Designing a nanobody against archaeal ribosomal protein eL33

A glutamate set among hydrophobic strand residues, with lysines nearby, distinguishes this site on the archaeal large ribosomal subunit protein eL33. Every structure and outcome described here is computed rather than measured.

Target sequence: MKGIILNYARGKHNQRNHHMLIEIEGVKSREEASRFIGRKVIWKSKTGKKIMGKIVKPHGEKGVVRARFDIGLPGQALGDEVLIR

Starting nanobody: EVQLVESGGGLVQPGGSLRLSCAASGFTFSSYVMSWVRQAPGKGLEWVSYIGGYSGVTNYADSVKGRFTISRDNSKNTLYLQMNSLRAEDTASYYCARKSFSSGGYDVWGQGTLVTVSS

Backbone model:
């Protein structure tokens, strides 16, 4: 299962780079997104570095989830795919 | 056959505005993150903006923040770029592109529409 990292989940004041908004392929509602809570997410950089995270909750009504990553993602992760397990 | 067709380019004076459109066909438009990417004469590709499929979550390159607005109408299978306060450095061919969930890049491109900002 794949997703696209859309943006940081919060504004600039906090550890916003740990929390990311992800649009999951084929998921279009909050109800569908809720089924992904607890699943692991993996972002892989161009150099092969992997950063792991977990889907924590739906965001909004239209199939976006909020995921918390173990360490903050760099700005180059915006617009990149993630693997969802 | 998956297609993206841009329109709305043209000649405009500095400070002016244009609205670009991208008509999509052959795929479920609302399922995909869509992007605008531009190429100035003699230069490489520069990402401009993207918008989420169902979510509508947007992001912009710093060079266009506050001046450009990406939008979409999923009922019309159309992506838009509203460009305001245009500058000479915005002169480029503007491409509509579909984000791949599989390959980490863009898997469908339009032919581009030329925007020229000149006195």
């Amino acid at each position: 299962m794949k997703g696209i990292i859309l943006n940081y989940a919060r504004g600039k004041h906090n550890q916003r780079n740990h929390h990311m908004l992800i649009e999951i392929e084929g998921v279009k509602s909050r109800e569908e997104a809720s089924r992904f809570i607890g699943r692991k997410v993996i972002w892989k950089s161009k150099t092969g570095k992997k950063i792991m995270g977990k889907i924590v909750k739906p965001h909004g009504e239209k199939g976006v989830v909020r995921a918390r990553f173990d360490i903050g993602l760099p700005g180059q992760a915006l617009g990149d795919e993630v693997l969802i397990r | 056959e998956v297609q993206l067709v841009e329109s709305g380019g043209g000649l405009v004076q500095p400070g002016g505005s244009l609205r670009l459109s991208c008509a999509a066909s052959g795929f479920t438009f609302s399922s995909y993150v869509m992007s605008w990417v531009r190429q100035a004469p003699g230069k490489g590709l520069e990402w401009v903006s993207y918008i989420g499929g169902y979510s509508g979550v947007t992001n912009y390159a710093d060079s266009v923040k506050g001046r450009f607005t990406i939008s979409r109408d999923n009922s019309k299978n159309t992506l838009y770029l509203q460009m305001n306060s245009l500058r000479a450095e915005d002169t480029a061919s503007y491409y509509c592109a579909r984000k791949s969930f599989s390959s980490g890049g863009y898997d469908v491109w339009g032919q581009g529409t030329l925007v020229t900002v000149s006195s």

Numbering runs sequentially along each chain, without an antibody scheme. The glutamate is target Glu23, which initially hydrogen-bonds to Ser55 and the backbone of Gly53 in the binder's CDR2. Binder Tyr50 and Val57 rest on target Leu6, while binder Val33, Lys99 and Phe101 gather around target Ile4. Each trial is made from, and compared with, the best design so far, called the baseline.

1. What does T58V do in CDR2? Result: It is predicted to be neutral. The hydrogen bond to target Asn7 comes from the binder's backbone, and valine keeps it without threonine's hydroxyl. The baseline stays.

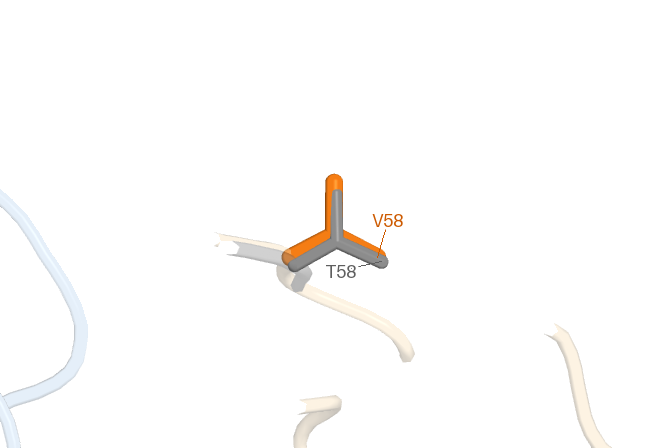
T58V, with the old side chain gray and the new one orange; target residues, blue elsewhere, are too distant to appear. Only one of the repeated predictions is pictured each time, with dashes for its possible hydrogen bonds; the text counts only contacts that most of the models share.

2. How does V33T/F101Y fare, spanning CDR1 and CDR3? Result: It ranks worse and is dropped. Binder Thr33 trades packing against target Ile4 for a hydrogen bond to Glu23. Binder Tyr101 keeps the ring's contacts and also bonds to that glutamate, while binder Ser55 loses its hold on target Glu23 and Val64. The new bonds may not repay these losses, though neither mutation is tested alone.

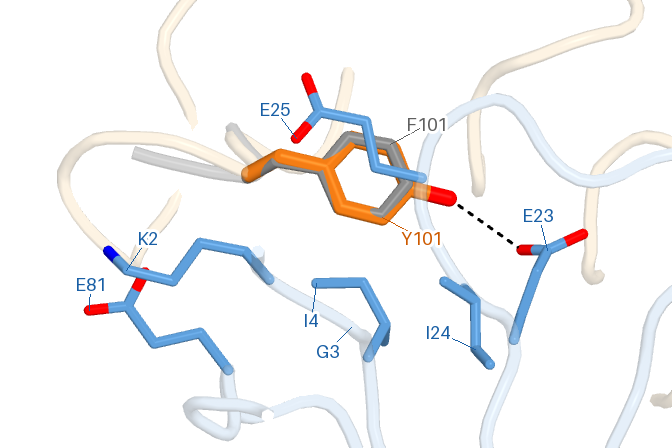
F101Y with target Lys2, Gly3, Ile4, Glu23 and Glu25.

3. What follows from G52S in CDR2? Result: The modelled interface deteriorates sharply. Binder Gly52 only grazes target Leu6 and Glu23, yet the serine variant cannot be placed reliably. There may be no room for a side chain.

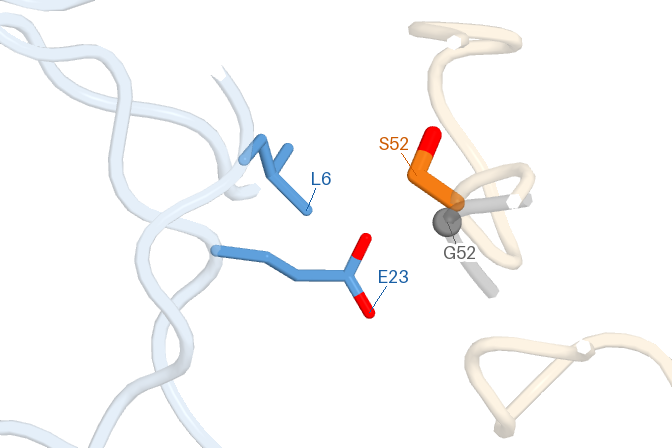
G52S beside target Leu6 and Glu23.

4. What happens when Y54F removes a CDR2 hydroxyl? Result: The design ranks about the same, and tyrosine stays. The ring still lies against target Lys28 and also meets Lys62, while binder Ser55 slips off target Val64. The hydroxyl appears dispensable.

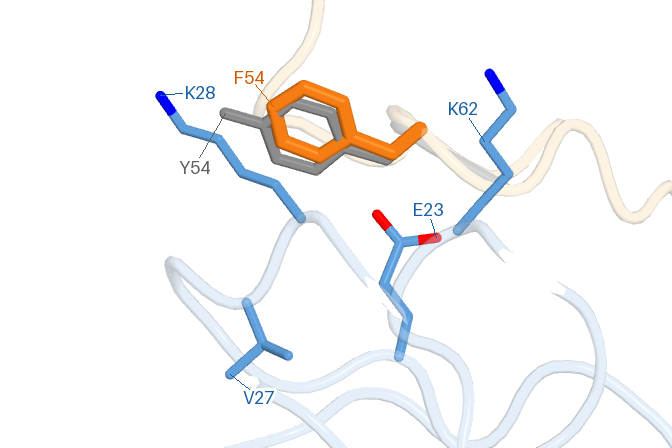
Y54F with target Glu23, Val27, Lys28 and Lys62.

5. What is the effect of S31V in CDR1? Result: This is a poorer predicted binder, so serine remains. Either residue merely brushes target Glu23. Binder Tyr50 loses its packing against target Leu78, but the local contacts do not explain why.

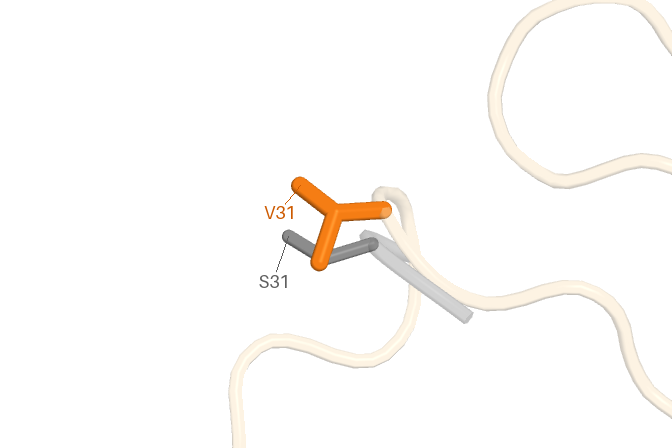
S31V, with no target residue near enough to draw.

6. How does CDR3 respond to F101K/G104H? Result: The pair is predicted to be strongly deleterious. In the baseline, binder Phe101 covers target Lys2, Gly3, Ile4 and Glu25, and the backbone of binder Gly104 bonds to target Glu81. The variant has no dependable pose, which could reflect losing the ring, the glycine or both.

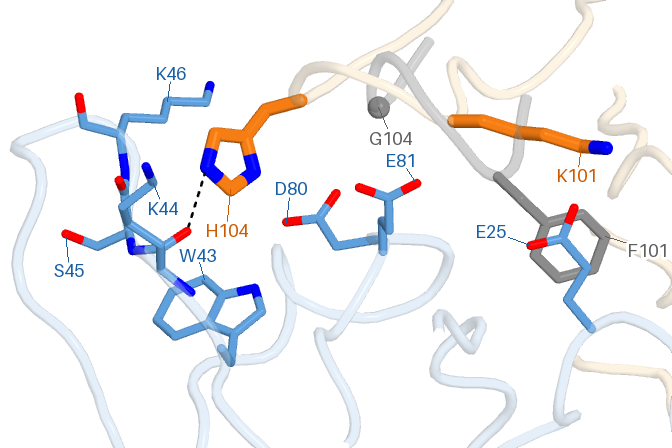
F101K/G104H with target residues including Glu25, Trp43, Asp80 and Glu81.

7. What comes of lengthening a CDR2 side chain with V57I? Result: The modelled interface improves, and V57I enters the baseline. Isoleucine keeps valine's contact with target Leu6 and reaches target Val64, which binder Ser55 gives up. The extra carbon probably fills this hydrophobic patch more fully.

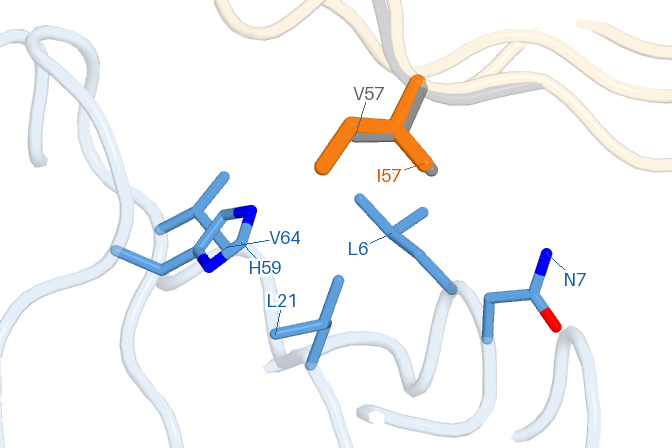
V57I among target Leu6, Asn7, Leu21, His59 and Val64.

8. Where does G52V leave the design? Result: It ranks far worse. Glycine's light contact with target Leu6 and Glu23 gives way to an uncertain placement of the nanobody. As with serine, crowding or a need for glycine's backbone freedom is a plausible cause.

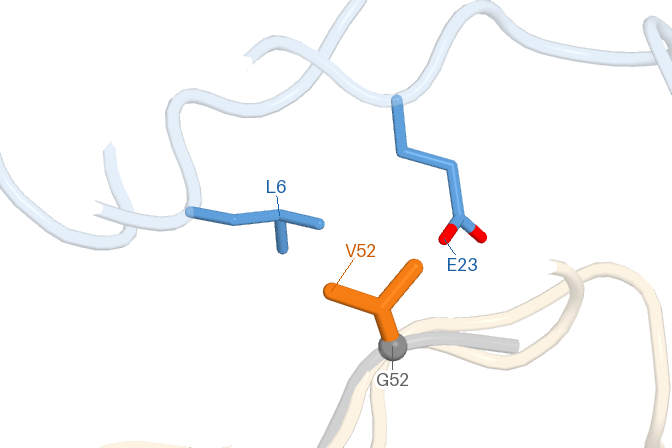
G52V overlaid on the baseline pose, near target Leu6 and Glu23.

9. What about G53P, one position along? Result: It is expected to be a much weaker binder. The backbone of binder Gly53 bonds to target Glu23, and with proline no convincing complex emerges. Proline lacks an amide hydrogen and restricts the backbone, either of which could disrupt this loop's fit.

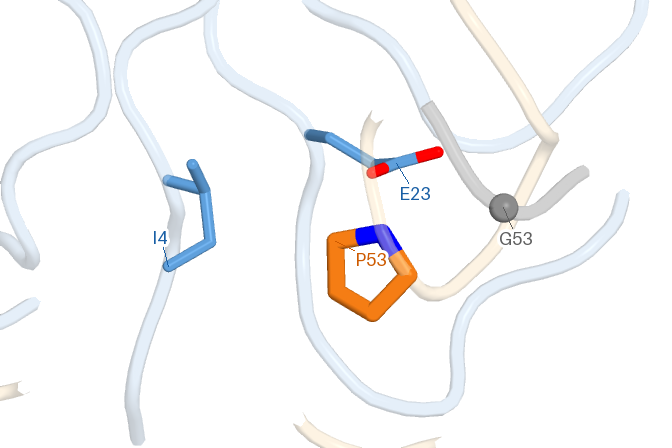
G53P with target Ile4 and Glu23.

10. How does S55I affect CDR2? Result: The modelled interface deteriorates greatly. Binder Ser55 hydrogen-bonds to target Glu23, whereas the isoleucine variant finds no trustworthy pose. A bulky, nonpolar group probably fits badly beside the carboxylate.

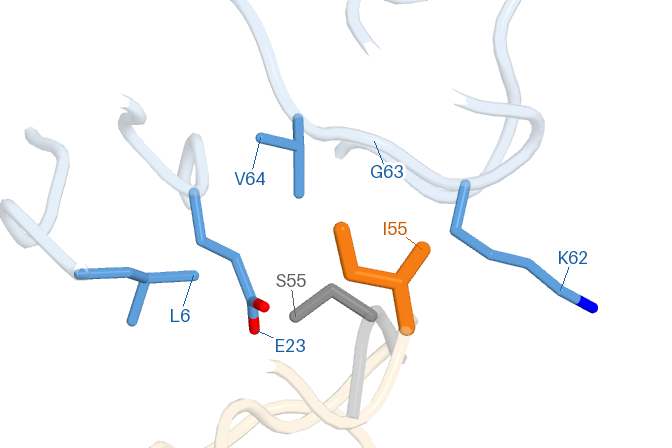
S55I overlaid on the baseline pose, with target Leu6, Glu23, Lys62 and Val64.

11. What does an acid in CDR3, S102E, do? Result: It is predicted to be beneficial and is carried forward. The backbone bond to target Lys2 persists, and the new carboxylate sits near the like charge of target Glu25. Attraction to the lysine might offset that repulsion, but the contacts alone do not explain the gain.

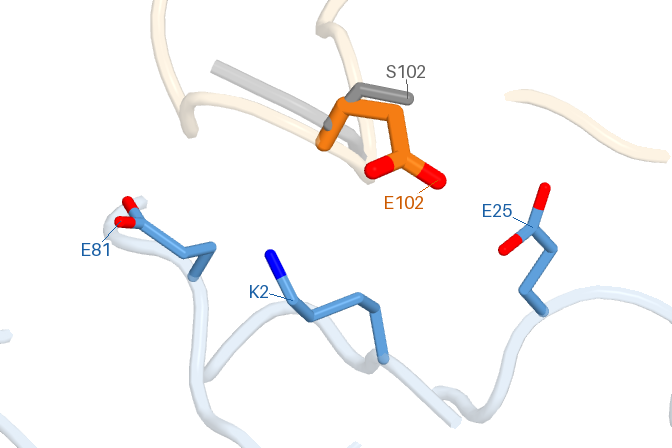
S102E with target Lys2, Glu25 and Glu81.

12. How does the polar mutation S55Q compare with the baseline? Result: It is a far poorer predicted binder. Glutamine could in principle replace serine's bond to target Glu23, but no reliable complex is modelled. Together with isoleucine, this suggests that size matters at binder position 55.

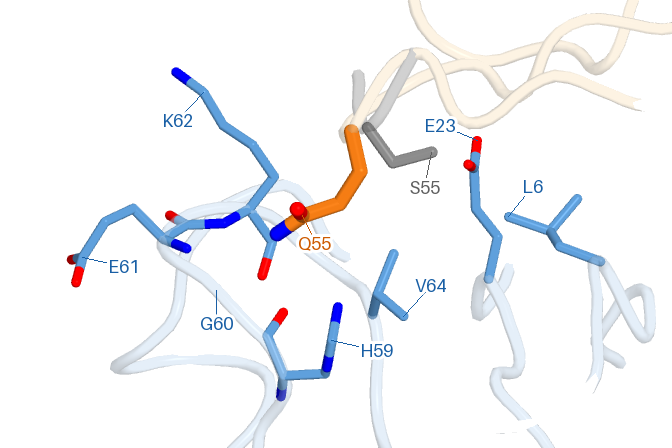
S55Q overlaid on the baseline pose, with target Leu6, Glu23, His59, Lys62 and Val64.

13. What if Y54I replaces the ring with a branched chain? Result: The ranking is essentially unchanged, and the baseline stands. Isoleucine lies against target Lys28 and Lys62, as tyrosine now does, so these contacts seem not to require an aromatic ring.

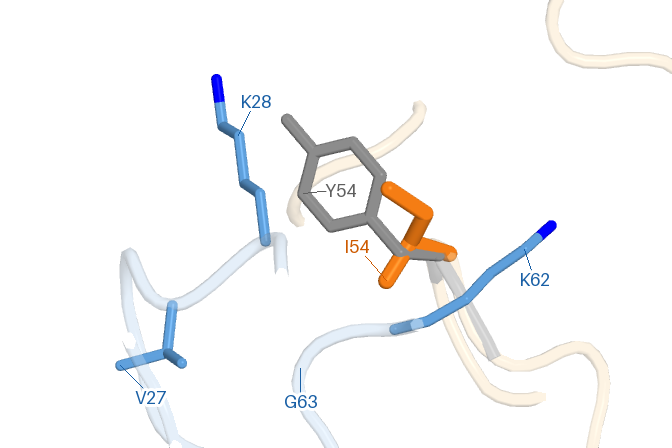
Y54I with target Val27, Lys28, Lys62 and Gly63.

14. What does Y50D/Y54L do in CDR2? Result: The design ranks far worse, and its docking becomes uncertain. Binder Tyr50 normally contacts target Leu6, Leu78 and Gly79 and bonds to the backbones of Leu6 and Gly79; binder Tyr54 meets target Lys28 and Lys62. Since position 54 accepts isoleucine, a short acid on the leucine patch is the likelier cause, though it is not isolated.

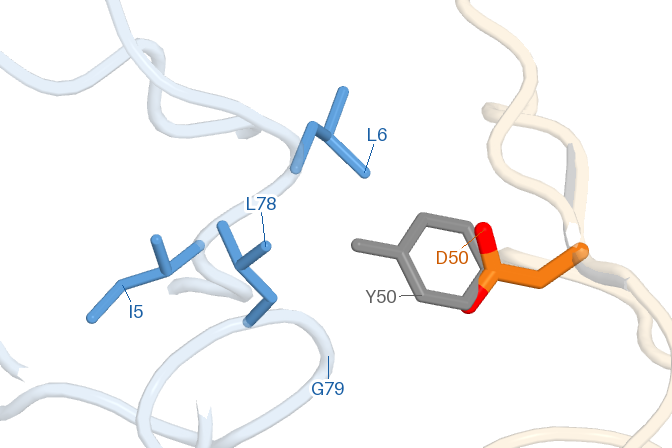
Y50D overlaid on the baseline pose, with target Ile5, Leu6, Leu78 and Gly79.

15. How does V33L/Y54D turn out? Result: It is predicted to be highly deleterious. Binder Leu33 still touches target Ile4, while binder Asp54 forms a salt bridge with target Lys28 and stays against Lys62. Binder Ser31 even gains a hydrogen bond to target Lys28. These contacts do not account for the decline, and either mutation could be responsible.

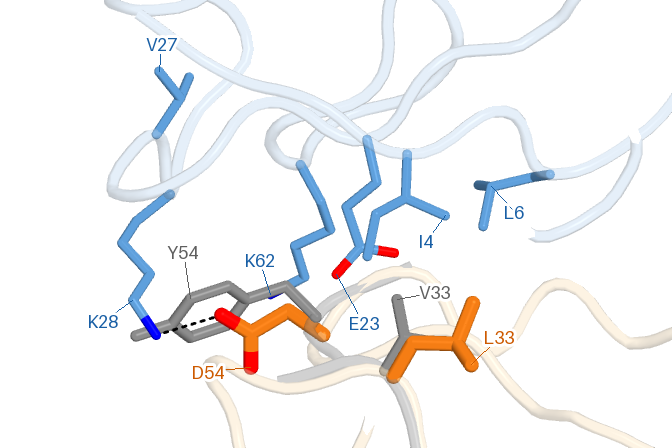
V33L/Y54D with target Ile4, Leu6, Glu23, Lys28 and Lys62.

16. What follows when F101E/S103R adds opposite charges to CDR3? Result: A much weaker binder is expected, with no credible pose. The pair removes the ring that covers target Lys2 through Ile4 and Glu25, and enlarges a serine that scarcely reaches target Glu81. Losing the ring is a plausible cause, but the arginine may contribute.

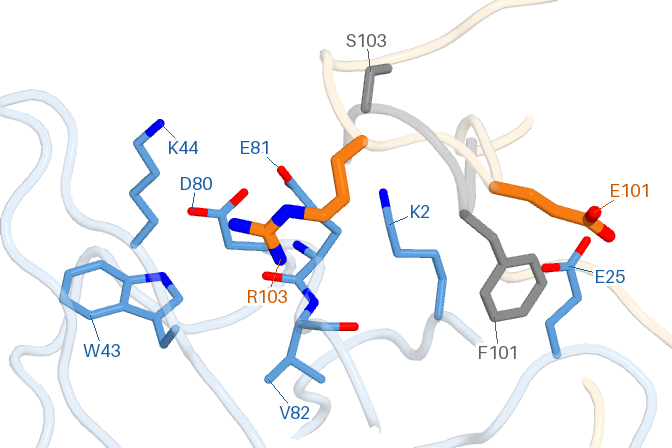
F101E/S103R overlaid on the baseline pose, with target Lys2, Glu25, Asp80 and Glu81.

17. What is the effect of Y54R/T58D in CDR2? Result: The design ranks better and becomes the baseline. Binder Arg54 keeps tyrosine's packing against target Lys28 and Lys62, despite sharing their charge. Binder Asp58 makes a backbone bond to target Asn7, which Thr58 only skims in the preceding baseline, while binder Ser55 loses its bond to target Glu23. The loop may settle differently, and neither mutation can take sole credit.

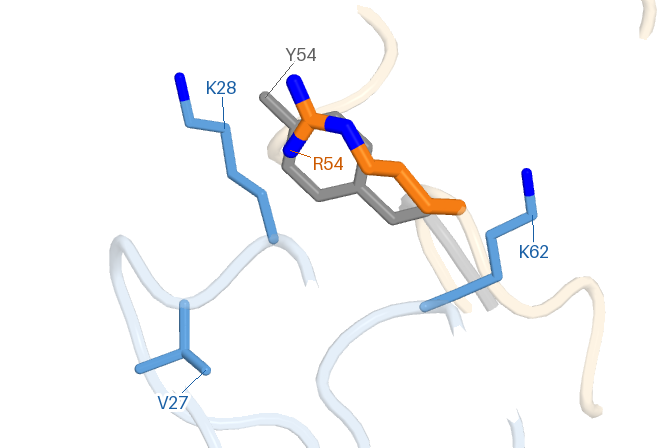
Y54R with target Val27, Lys28 and Lys62.

The best design overall carries Y54R/V57I/T58D/S102E. It ranks far better than the start, and its interface is predicted with confidence.

Final nanobody: EVQLVESGGGLVQPGGSLRLSCAASGFTFSSYVMSWVRQAPGKGLEWVSYIGGRSGIDNYADSVKGRFTISRDNSKNTLYLQMNSLRAEDTASYYCARKSFESGGYDVWGQGTLVTVSS

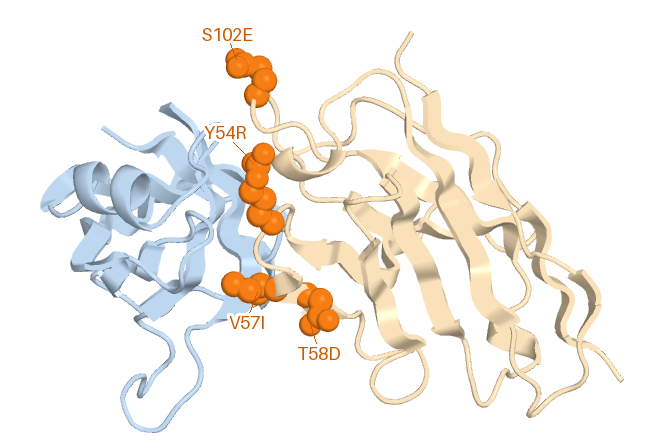
The final complex, with the target pale blue, the binder pale orange and side chains changed from the start as orange spheres.

What does this target want from a binder? The predictions favor hydrophobic cover for its strands: binder Val33, Lys99 and Phe101 around target Ile4, binder Tyr50 across target Leu6, Leu78 and Gly79, and binder Ile57 spanning target Leu6 and Val64. Around this packing, the backbone at binder positions 53, 58, 102 and 104 bonds to target Glu23, Asn7, Lys2 and Glu81, respectively.

Near target Glu23, the models prefer small binder residues: glycine at 52 and 53, and serine at 55, whose size may matter more than a hydrogen bond the best design lacks. The binder has more freedom elsewhere. Position 54 accepts phenylalanine or isoleucine, Arg54 is favored together with Asp58, and glutamate suits 102.

The predictions argue against enlarging those small CDR2 residues or placing valine at binder position 31. They also disfavor replacing binder Val33, Tyr50 or Phe101, although that evidence comes only from paired mutations. A new hydrogen bond or salt bridge is not enough, on this surface, to ensure a better predicted binder.